# Nanobody mutations at a helical site on Protein MIX23

A glutamate sits amid the alanines, leucines and lysines of a helical surface on Protein MIX23 from Artemia franciscana, facing a 115-residue nanobody. The target sequence may represent one domain of the protein.

Target: MPLSCDDFLEFEDNIKKLRTVDDKIIYALNTKIPTESFKAQVDATGSCKALYEELKASHKERLDSIKHCISVSAENVHRLRDKKSTDFPENTNAVKSLKKEQSKLRLLKTEANVEEILQEKTLKTYYERCRSFYKPPDSHF

Starting binder: QVQLVESGGALVQPGGSLRLSCAASGFAVRDGNMRWYRQAPGKEREWVAGMLALSGSTSYEDSVKGRFTISRDDARNTVYLQMNSLKPEDTAVYYCNVLLDREYWGQGTQVTVSS

Structure prediction before any mutation:
């Protein structure tokens, strides 16, 4: 289900809920996947494949949602700048709306950066725990 | 207590269709990462399909893409695996699995594809 871009606090809350998938996957990696001393177990290969596909789907969905809202907010900023330029400084509502949207866009860009860091962290943990059992076809290590 | 009960396994001819059900209790299916696994005699257990908690985003093993569909009925608290264009190599015991705070498994249901 697509996330609303209207209110940043609501969007942020929804992204944080979706990020709980990472917590579940890290837990599964720590509890189900054997350590280096027990590598080559058959069930570990299937488990690592399942966890990778879940991680990939969740990370794509989250990043796509953030990028979409950045695009929407950037378009709104552009539109509000055009409106401000036609109403020389007497249009206080347009100025307030522009500043609010610029702040939202800045927050969304920060969220995208945070998301990329979180994804990299989770993927690093995944690769460390699963490298002996399954190598995803689209991975770089 | 978390429980998963699979049903719907049967003997079916190649090219046929079958729908497996996984009735869940002790949790709401939308809150778990729901998965289907299968294990053929003498082979490794393999992941087949999954559905993410909350969003319901789906993923599939390459050999079943386009033929199998995982779905969720939140009102009945049940997950399904619709299997179309069945092949003899789909013969296996199919297991429902959920990732919540930890993993839980069902008992499995036998699917046999034979002429």
């Amino acid at each position: 289900m697509p996330l609303s871009c209207d209110d940043f606090l609501e969007f942020e809350d929804n992204i944080k809920k979706l990020r709980t998938v990472d917590d579940k996957i890290i837990y599964a990696l720590n509890t189900k996947i054997p350590t280096e001393s027990f590598k080559a177990q058959v069930d570990a290969t299937g488990s690592c494949k399942a966890l990778y596909e879940e991680l990939k789907a969740s990370h794509k969905e989250r990043l796509d949602s953030i990028k979409h809202c950045i695009s929407v907010s950037a378009e709104n900023v552009h539109r509000l700048r055009d409106k401000k330029s036609t109403d020389f400084p007497e249009n206080t509502n347009a100025v307030k709306s522009l500043k609010k949207e610029q702040s939202k866009l800045r927050l969304l860009k920060t969220e995208a950066n945070v998301e990329e860091i979180l994804q990299e962290k989770t993927l690093k943990t995944y690769y460390e725990r699963c490298r002996s059992f399954y190598k995803p076809p689209d991975s770089h290590f | 207590q978390v429980q998963l009960v699979e049903s719907g396994g049967a003997l079916v001819q190649p090219g046929g269709s079958l729908r497996l059900s996984c009735a869940a209790s002790g949790f709401a299916v939308r809150d778990g990462n729901m998965r289907w696994y299968r294990q053929a005699p003498g082979k490794e257990r393999e992941w087949v399909a999954g559905m993410l908690a909350l969003s319901g985003s789906t993923s599939y093993e390459d050999s079943v893409k386009g033929r199998f569909t995982i779905s969720r009925d939140d009102a009945r608290n049940t997950v399904y695996l619709q299997m179309n264009s069945l092949k003899p190599e789909d013969t296996a015991v199919y297991y429902c699995n959920v990732l919540l705070d930890r993993e839980y498994w069902g008992q499995g249901t036998q699917v046999t594809v034979s002429s």

All structures and outcomes here are computed, and none is confirmed by experiment. Numbering is sequential along each chain and follows no antibody scheme. The glutamate is target Glu54. Each design is made from, and compared with, the best so far, called the baseline.

## p.Ser57Ile and p.Arg102Gly

Binder Ser57 in CDR2 hydrogen-bonds to target Glu61, and Arg102 in CDR3 rests against target Tyr27. Introduced together, p.Ser57Ile and p.Arg102Gly are a predicted improvement for binding, and both enter the baseline. Ile57 lies against target Glu61 without the hydrogen bond, while Gly102 only grazes Tyr27. These contacts do not explain the gain.

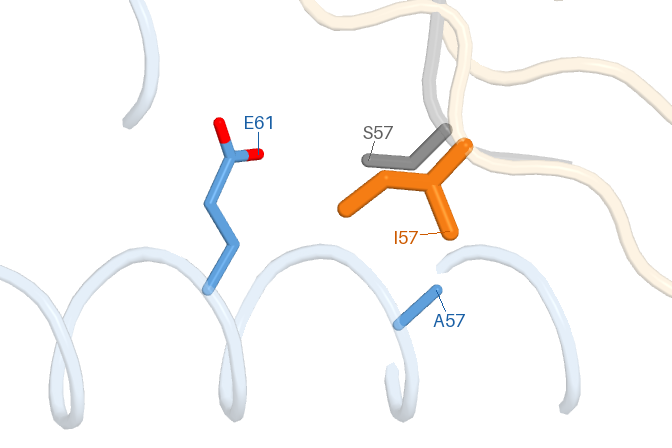
Close-up of p.Ser57Ile with target Ala57 and Glu61, showing the old side chain in gray, the new in orange and target residues in blue. In every panel, a dashed line is a polar contact in that particular model; some don't hold up in repeat predictions, and the text doesn't count them.

## p.Arg35Phe

Binder Arg35 in CDR1 forms a salt bridge with target Glu54. The p.Arg35Phe variant is predicted to bind far less strongly than the baseline. It cannot be placed reliably on the target, probably because an uncharged ring cannot pair with the carboxylate.

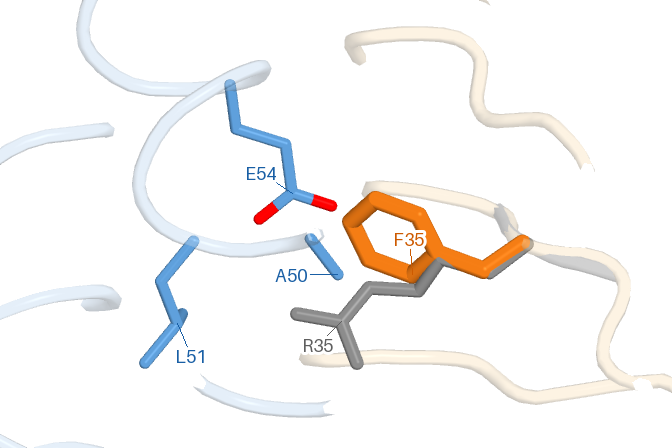
The p.Arg35Phe variant laid onto the earlier pose, with target Ala50, Leu51 and Glu54.

## p.Ser55Ala and p.Leu100Thr

Binder Ser55 in CDR2 hydrogen-bonds to target Glu61, and Leu100 in CDR3 brushes target Lys24. The modelled complex bearing p.Ser55Ala and p.Leu100Thr is likely much looser than with the baseline. Ala55 makes only faint contact with target Met1, Leu18 and Glu61, and Thr100 remains marginal at Lys24. Loss of the serine hydroxyl is a plausible cause, although the pair does not isolate it.

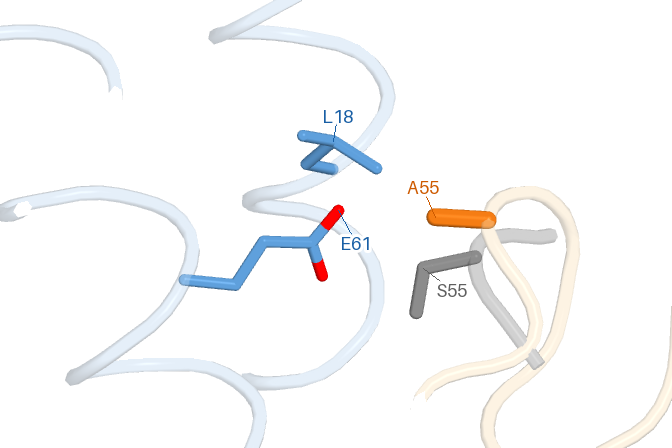
The p.Ser55Ala site with target Leu18 and Glu61.

## p.Glu103Trp

Binder Glu103 in CDR3 just reaches target Lys32. In the p.Glu103Trp variant, the binder's computed hold on the target is far weaker. No dependable binding geometry emerges. The indole may be too bulky here, or the acid may offer useful attraction to the lysine even without close contact.

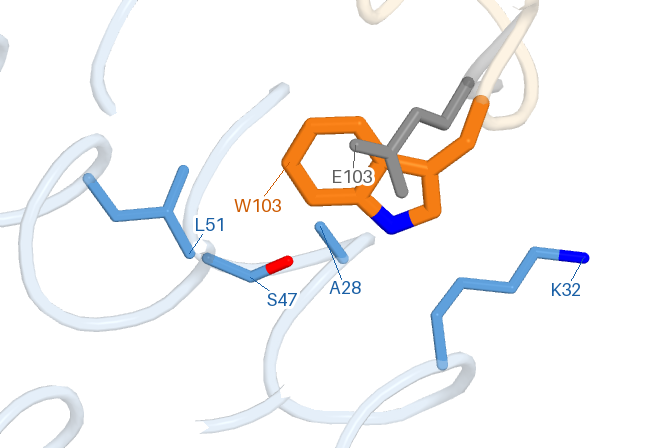
The p.Glu103Trp site with target Ala28, Lys32, Ser47 and Leu51.

## p.Asp101Ile and p.Gly102Tyr

Binder Asp101 and Gly102 in CDR3 both skim target Tyr27. With p.Asp101Ile and p.Gly102Tyr, predicted engagement of the target wanes sharply. The binder's position becomes uncertain. Such light contacts hardly explain the loss, though larger side chains might reshape the loop.

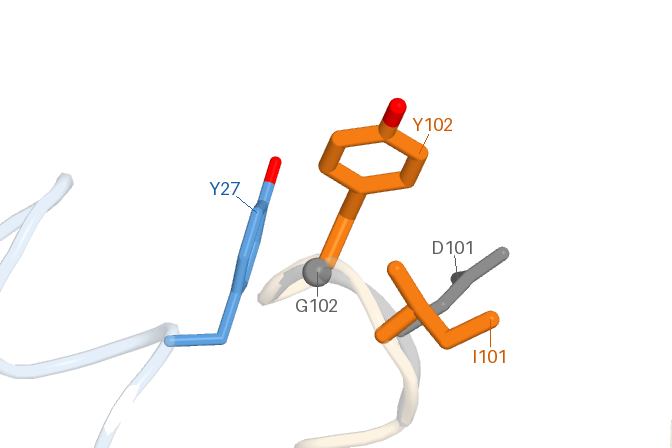
The variant with p.Asp101Ile and p.Gly102Tyr laid onto the earlier pose, beside target Tyr27.

## p.Leu54Phe and p.Ser59Tyr

In CDR2, binder Leu54 leans on target Lys17, and Ser59 lightly contacts target Glu53. Due to p.Leu54Phe and p.Ser59Tyr, the modelled interaction is severely undermined. No reliable complex is obtained. Either aromatic ring could crowd the interface, but their effects cannot be separated.

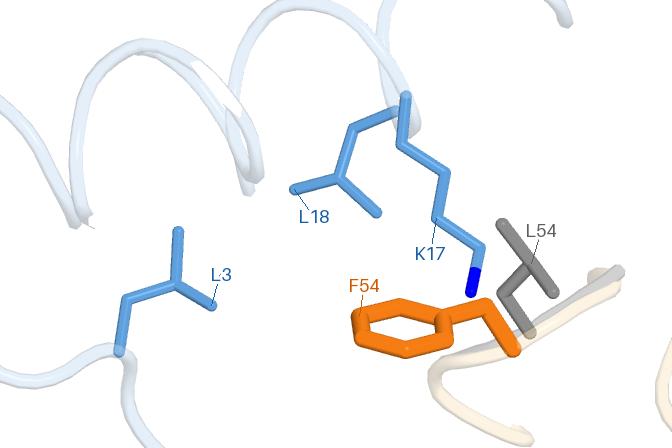
The p.Leu54Phe site with target Leu3, Lys17 and Leu18.

## p.Met34Ala and p.Ile57Ser

Binder Met34 in CDR1 has no persistent target contact, while Ile57 lies against target Glu61. Introduced into this binder, p.Met34Ala and the reversion p.Ile57Ser are a predicted improvement for binding. The baseline now carries Ala34, Ser57 and Gly102.

Ser57 recovers its hydrogen bond to target Glu61, and the backbone hydrogen bond between binder Asp31 and target Lys24 returns. Ala34 makes no lasting contact either. The gain may reflect the restored hydroxyl, an indirect adjustment of CDR1, or both.

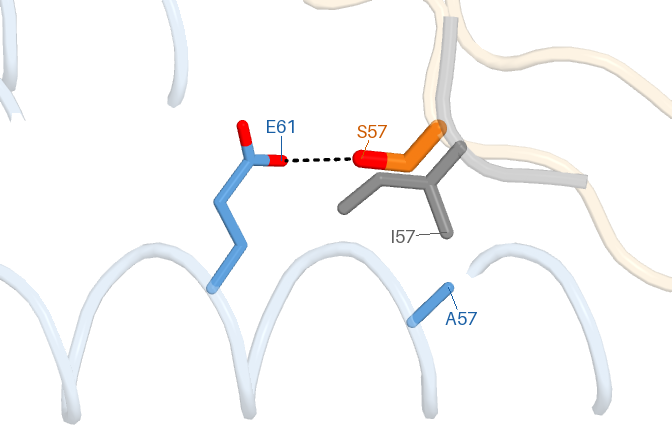
The p.Ile57Ser site with target Ala57 and Glu61.

## p.Ser55Ile

Binder Ser55 shares target Glu61 with Ser57 as a hydrogen-bond partner. The p.Ser55Ile variant is expected to bind far less strongly than the baseline, and it finds no well-defined position. This single mutation suggests a need for a small hydroxyl side chain, consistent with the earlier design containing Ala55.

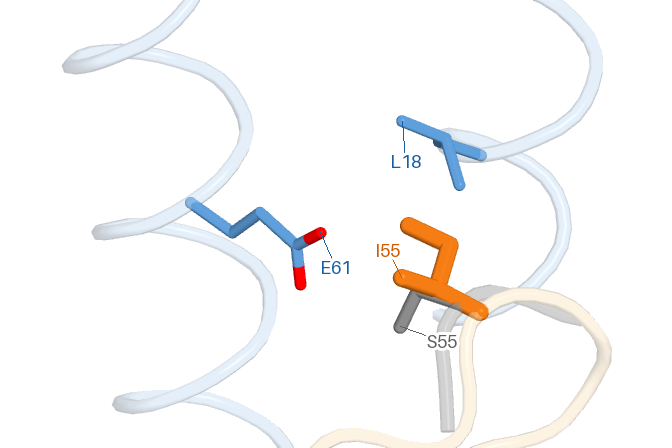
The p.Ser55Ile site with target Leu18 and Glu61.

## p.Leu100Asp

Binder Leu100 makes only glancing contact with target Lys24. The modelled complex bearing p.Leu100Asp is likely tighter than with the baseline, and the mutation is carried forward. Asp100 forms a salt bridge with Lys24, and neighbouring binder Leu99 gains packing against target Tyr27. A carboxylate appears to exploit a positive charge that leucine leaves unused.

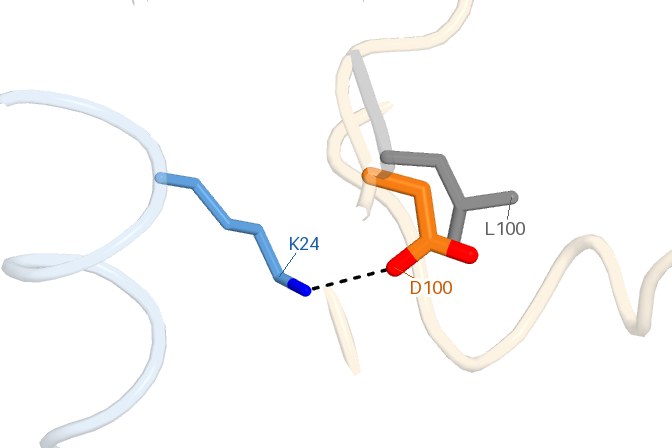
The p.Leu100Asp site with target Lys24.

## p.Arg35His and p.Asp100Trp

Binder Arg35 and Asp100 form salt bridges with target Glu54 and Lys24, respectively. With p.Arg35His and p.Asp100Trp, the binder's predicted hold is far weaker. Its placement is unreliable. Histidine is shorter than arginine and mostly neutral, and tryptophan is uncharged, so lost charge pairing at either site may contribute.

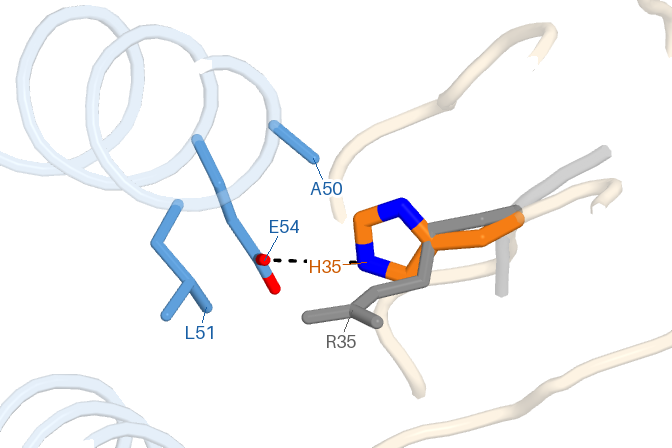
The p.Arg35His site with target Ala50, Leu51 and Glu54.

## p.Asn33Ala and p.Asp101Tyr

Binder Asn33 in CDR1 sits against target Glu54 and hydrogen-bonds to it, while Asp101 grazes target Tyr27. Computed engagement by the variant with p.Asn33Ala and p.Asp101Tyr falls steeply, leaving no trustworthy geometry. Alanine cannot supply the amide's hydrogen bond, but the tyrosine could also be responsible.

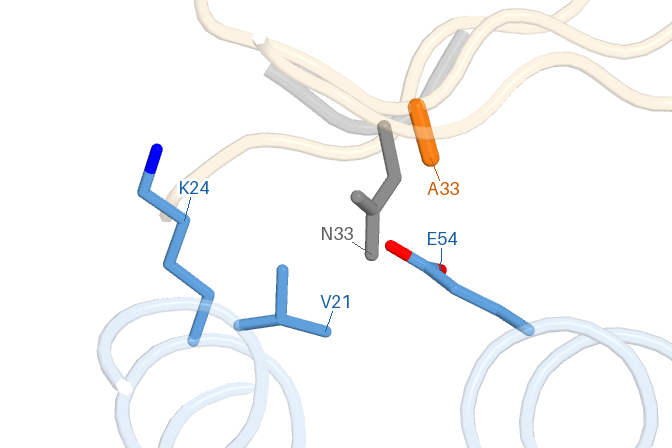
The p.Asn33Ala site with target Val21, Lys24 and Glu54.

## p.Asp100Leu and p.Asp101Glu

Binder Asp100 pairs with target Lys24, and Asp101 lies at the edge of target Tyr27. Due to p.Asp100Leu and p.Asp101Glu, the predicted interaction is greatly undermined. Leu100 and Glu101 only brush those respective partners, and binder Leu99 loses its packing against Tyr27. This reverses the contacts gained with Asp100 and suggests that an acid at the adjacent position is no substitute. Glu101 may carry its own cost.

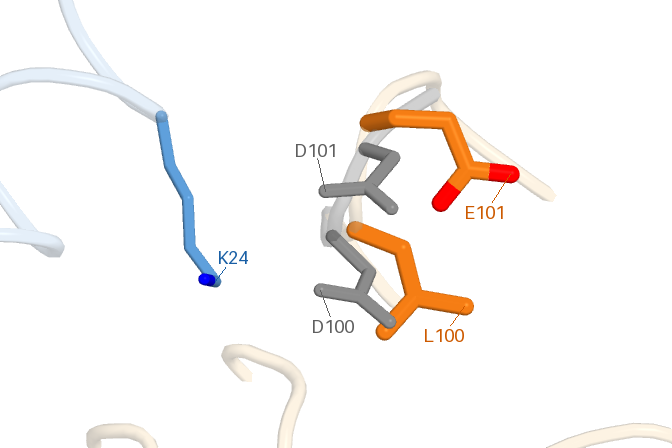
The p.Asp100Leu and p.Asp101Glu sites with target Lys24.

## p.Arg35Asn

Binder Arg35 pairs its charge with target Glu54. As a single mutation, p.Arg35Asn is a large predicted setback for binding. No convincing bound arrangement results. A short polar amide thus fares like the aromatic ring, which points to a need for arginine's charge and reach.

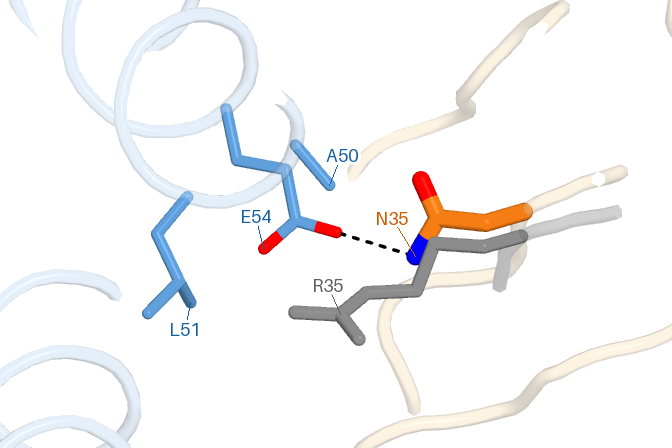
The p.Arg35Asn site with target Ala50, Leu51 and Glu54.

## p.Leu52Ile and p.Glu103Tyr

Binder Leu52 in CDR2 nestles against target Glu54, Ala57 and Ser58, while Glu103 skims target Tyr27 and Lys32. The variant with p.Leu52Ile and p.Glu103Tyr is predicted to bind far less strongly than the baseline. The binder shifts, so that Ile52 meets target Glu116 and Tyr103 has no consistent partner. Altered branching at position 52 may spoil the fit, but an aromatic residue at 103 is also suspect, given the tryptophan result.

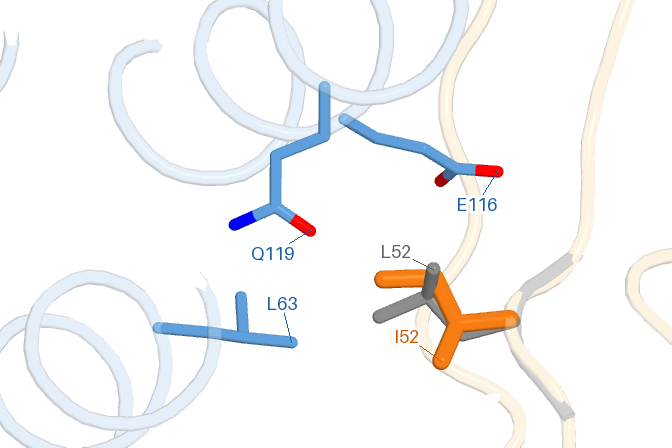
The p.Leu52Ile site, with the old binder laid onto the new pose near target Leu63, Glu116 and Gln119.

## p.Arg35Tyr and p.Leu99Glu

Binder Arg35 bridges to target Glu54, and Leu99 in CDR3 lies across target Lys24, Tyr27 and Ala28. The modelled complex bearing p.Arg35Tyr and p.Leu99Glu is likely much looser than with the baseline. Its arrangement is unresolved. Losing arginine may suffice, so any penalty for placing a charge at the leucine's packing site remains unknown.

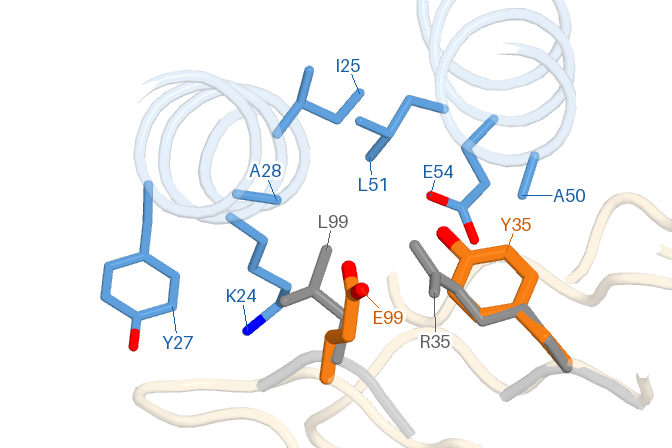
The variant with p.Leu99Glu and p.Arg35Tyr laid onto the earlier pose, with target Lys24, Ile25, Tyr27, Ala28, Ala50, Leu51 and Glu54.

## p.Met34Ala, p.Leu100Asp and p.Arg102Gly combined

The best design overall carries these three mutations. Its predicted binding is far better than that of the starting binder, and its interface is modelled with moderate confidence.

Final binder: QVQLVESGGALVQPGGSLRLSCAASGFAVRDGNARWYRQAPGKEREWVAGMLALSGSTSYEDSVKGRFTISRDDARNTVYLQMNSLKPEDTAVYYCNVLDDGEYWGQGTQVTVSS

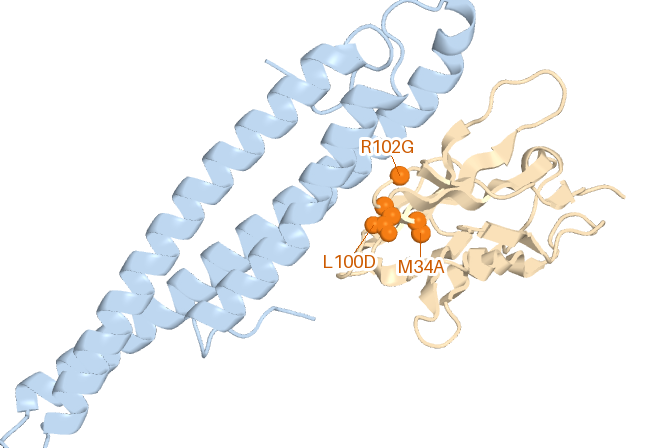
The whole final complex, with the target pale blue, the binder pale orange and side chains that differ from the start as orange spheres.

The predictions favor complementary charges, with arginine at binder position 35 for target Glu54 and aspartate at 100 for target Lys24. They also favor small hydroxyl side chains facing target Glu61, more clearly at binder position 55 than at 57. Binder Asn33 adds a hydrogen bond to Glu54, and leucines 52, 54 and 99 supply packing, although no design isolates their contributions. In the binder's framework, Tyr37, Glu44 and Trp47 contact the target and Glu61 pairs with target Lys49, all untested by mutation.

The predictions disfavor replacing binder Arg35 with neutral residues or Ser55 with hydrophobic ones. They also argue against adding aromatic bulk to these loops: every design that does so is computed to bind far more weakly, although only positions 35 and 103 show this through single mutations.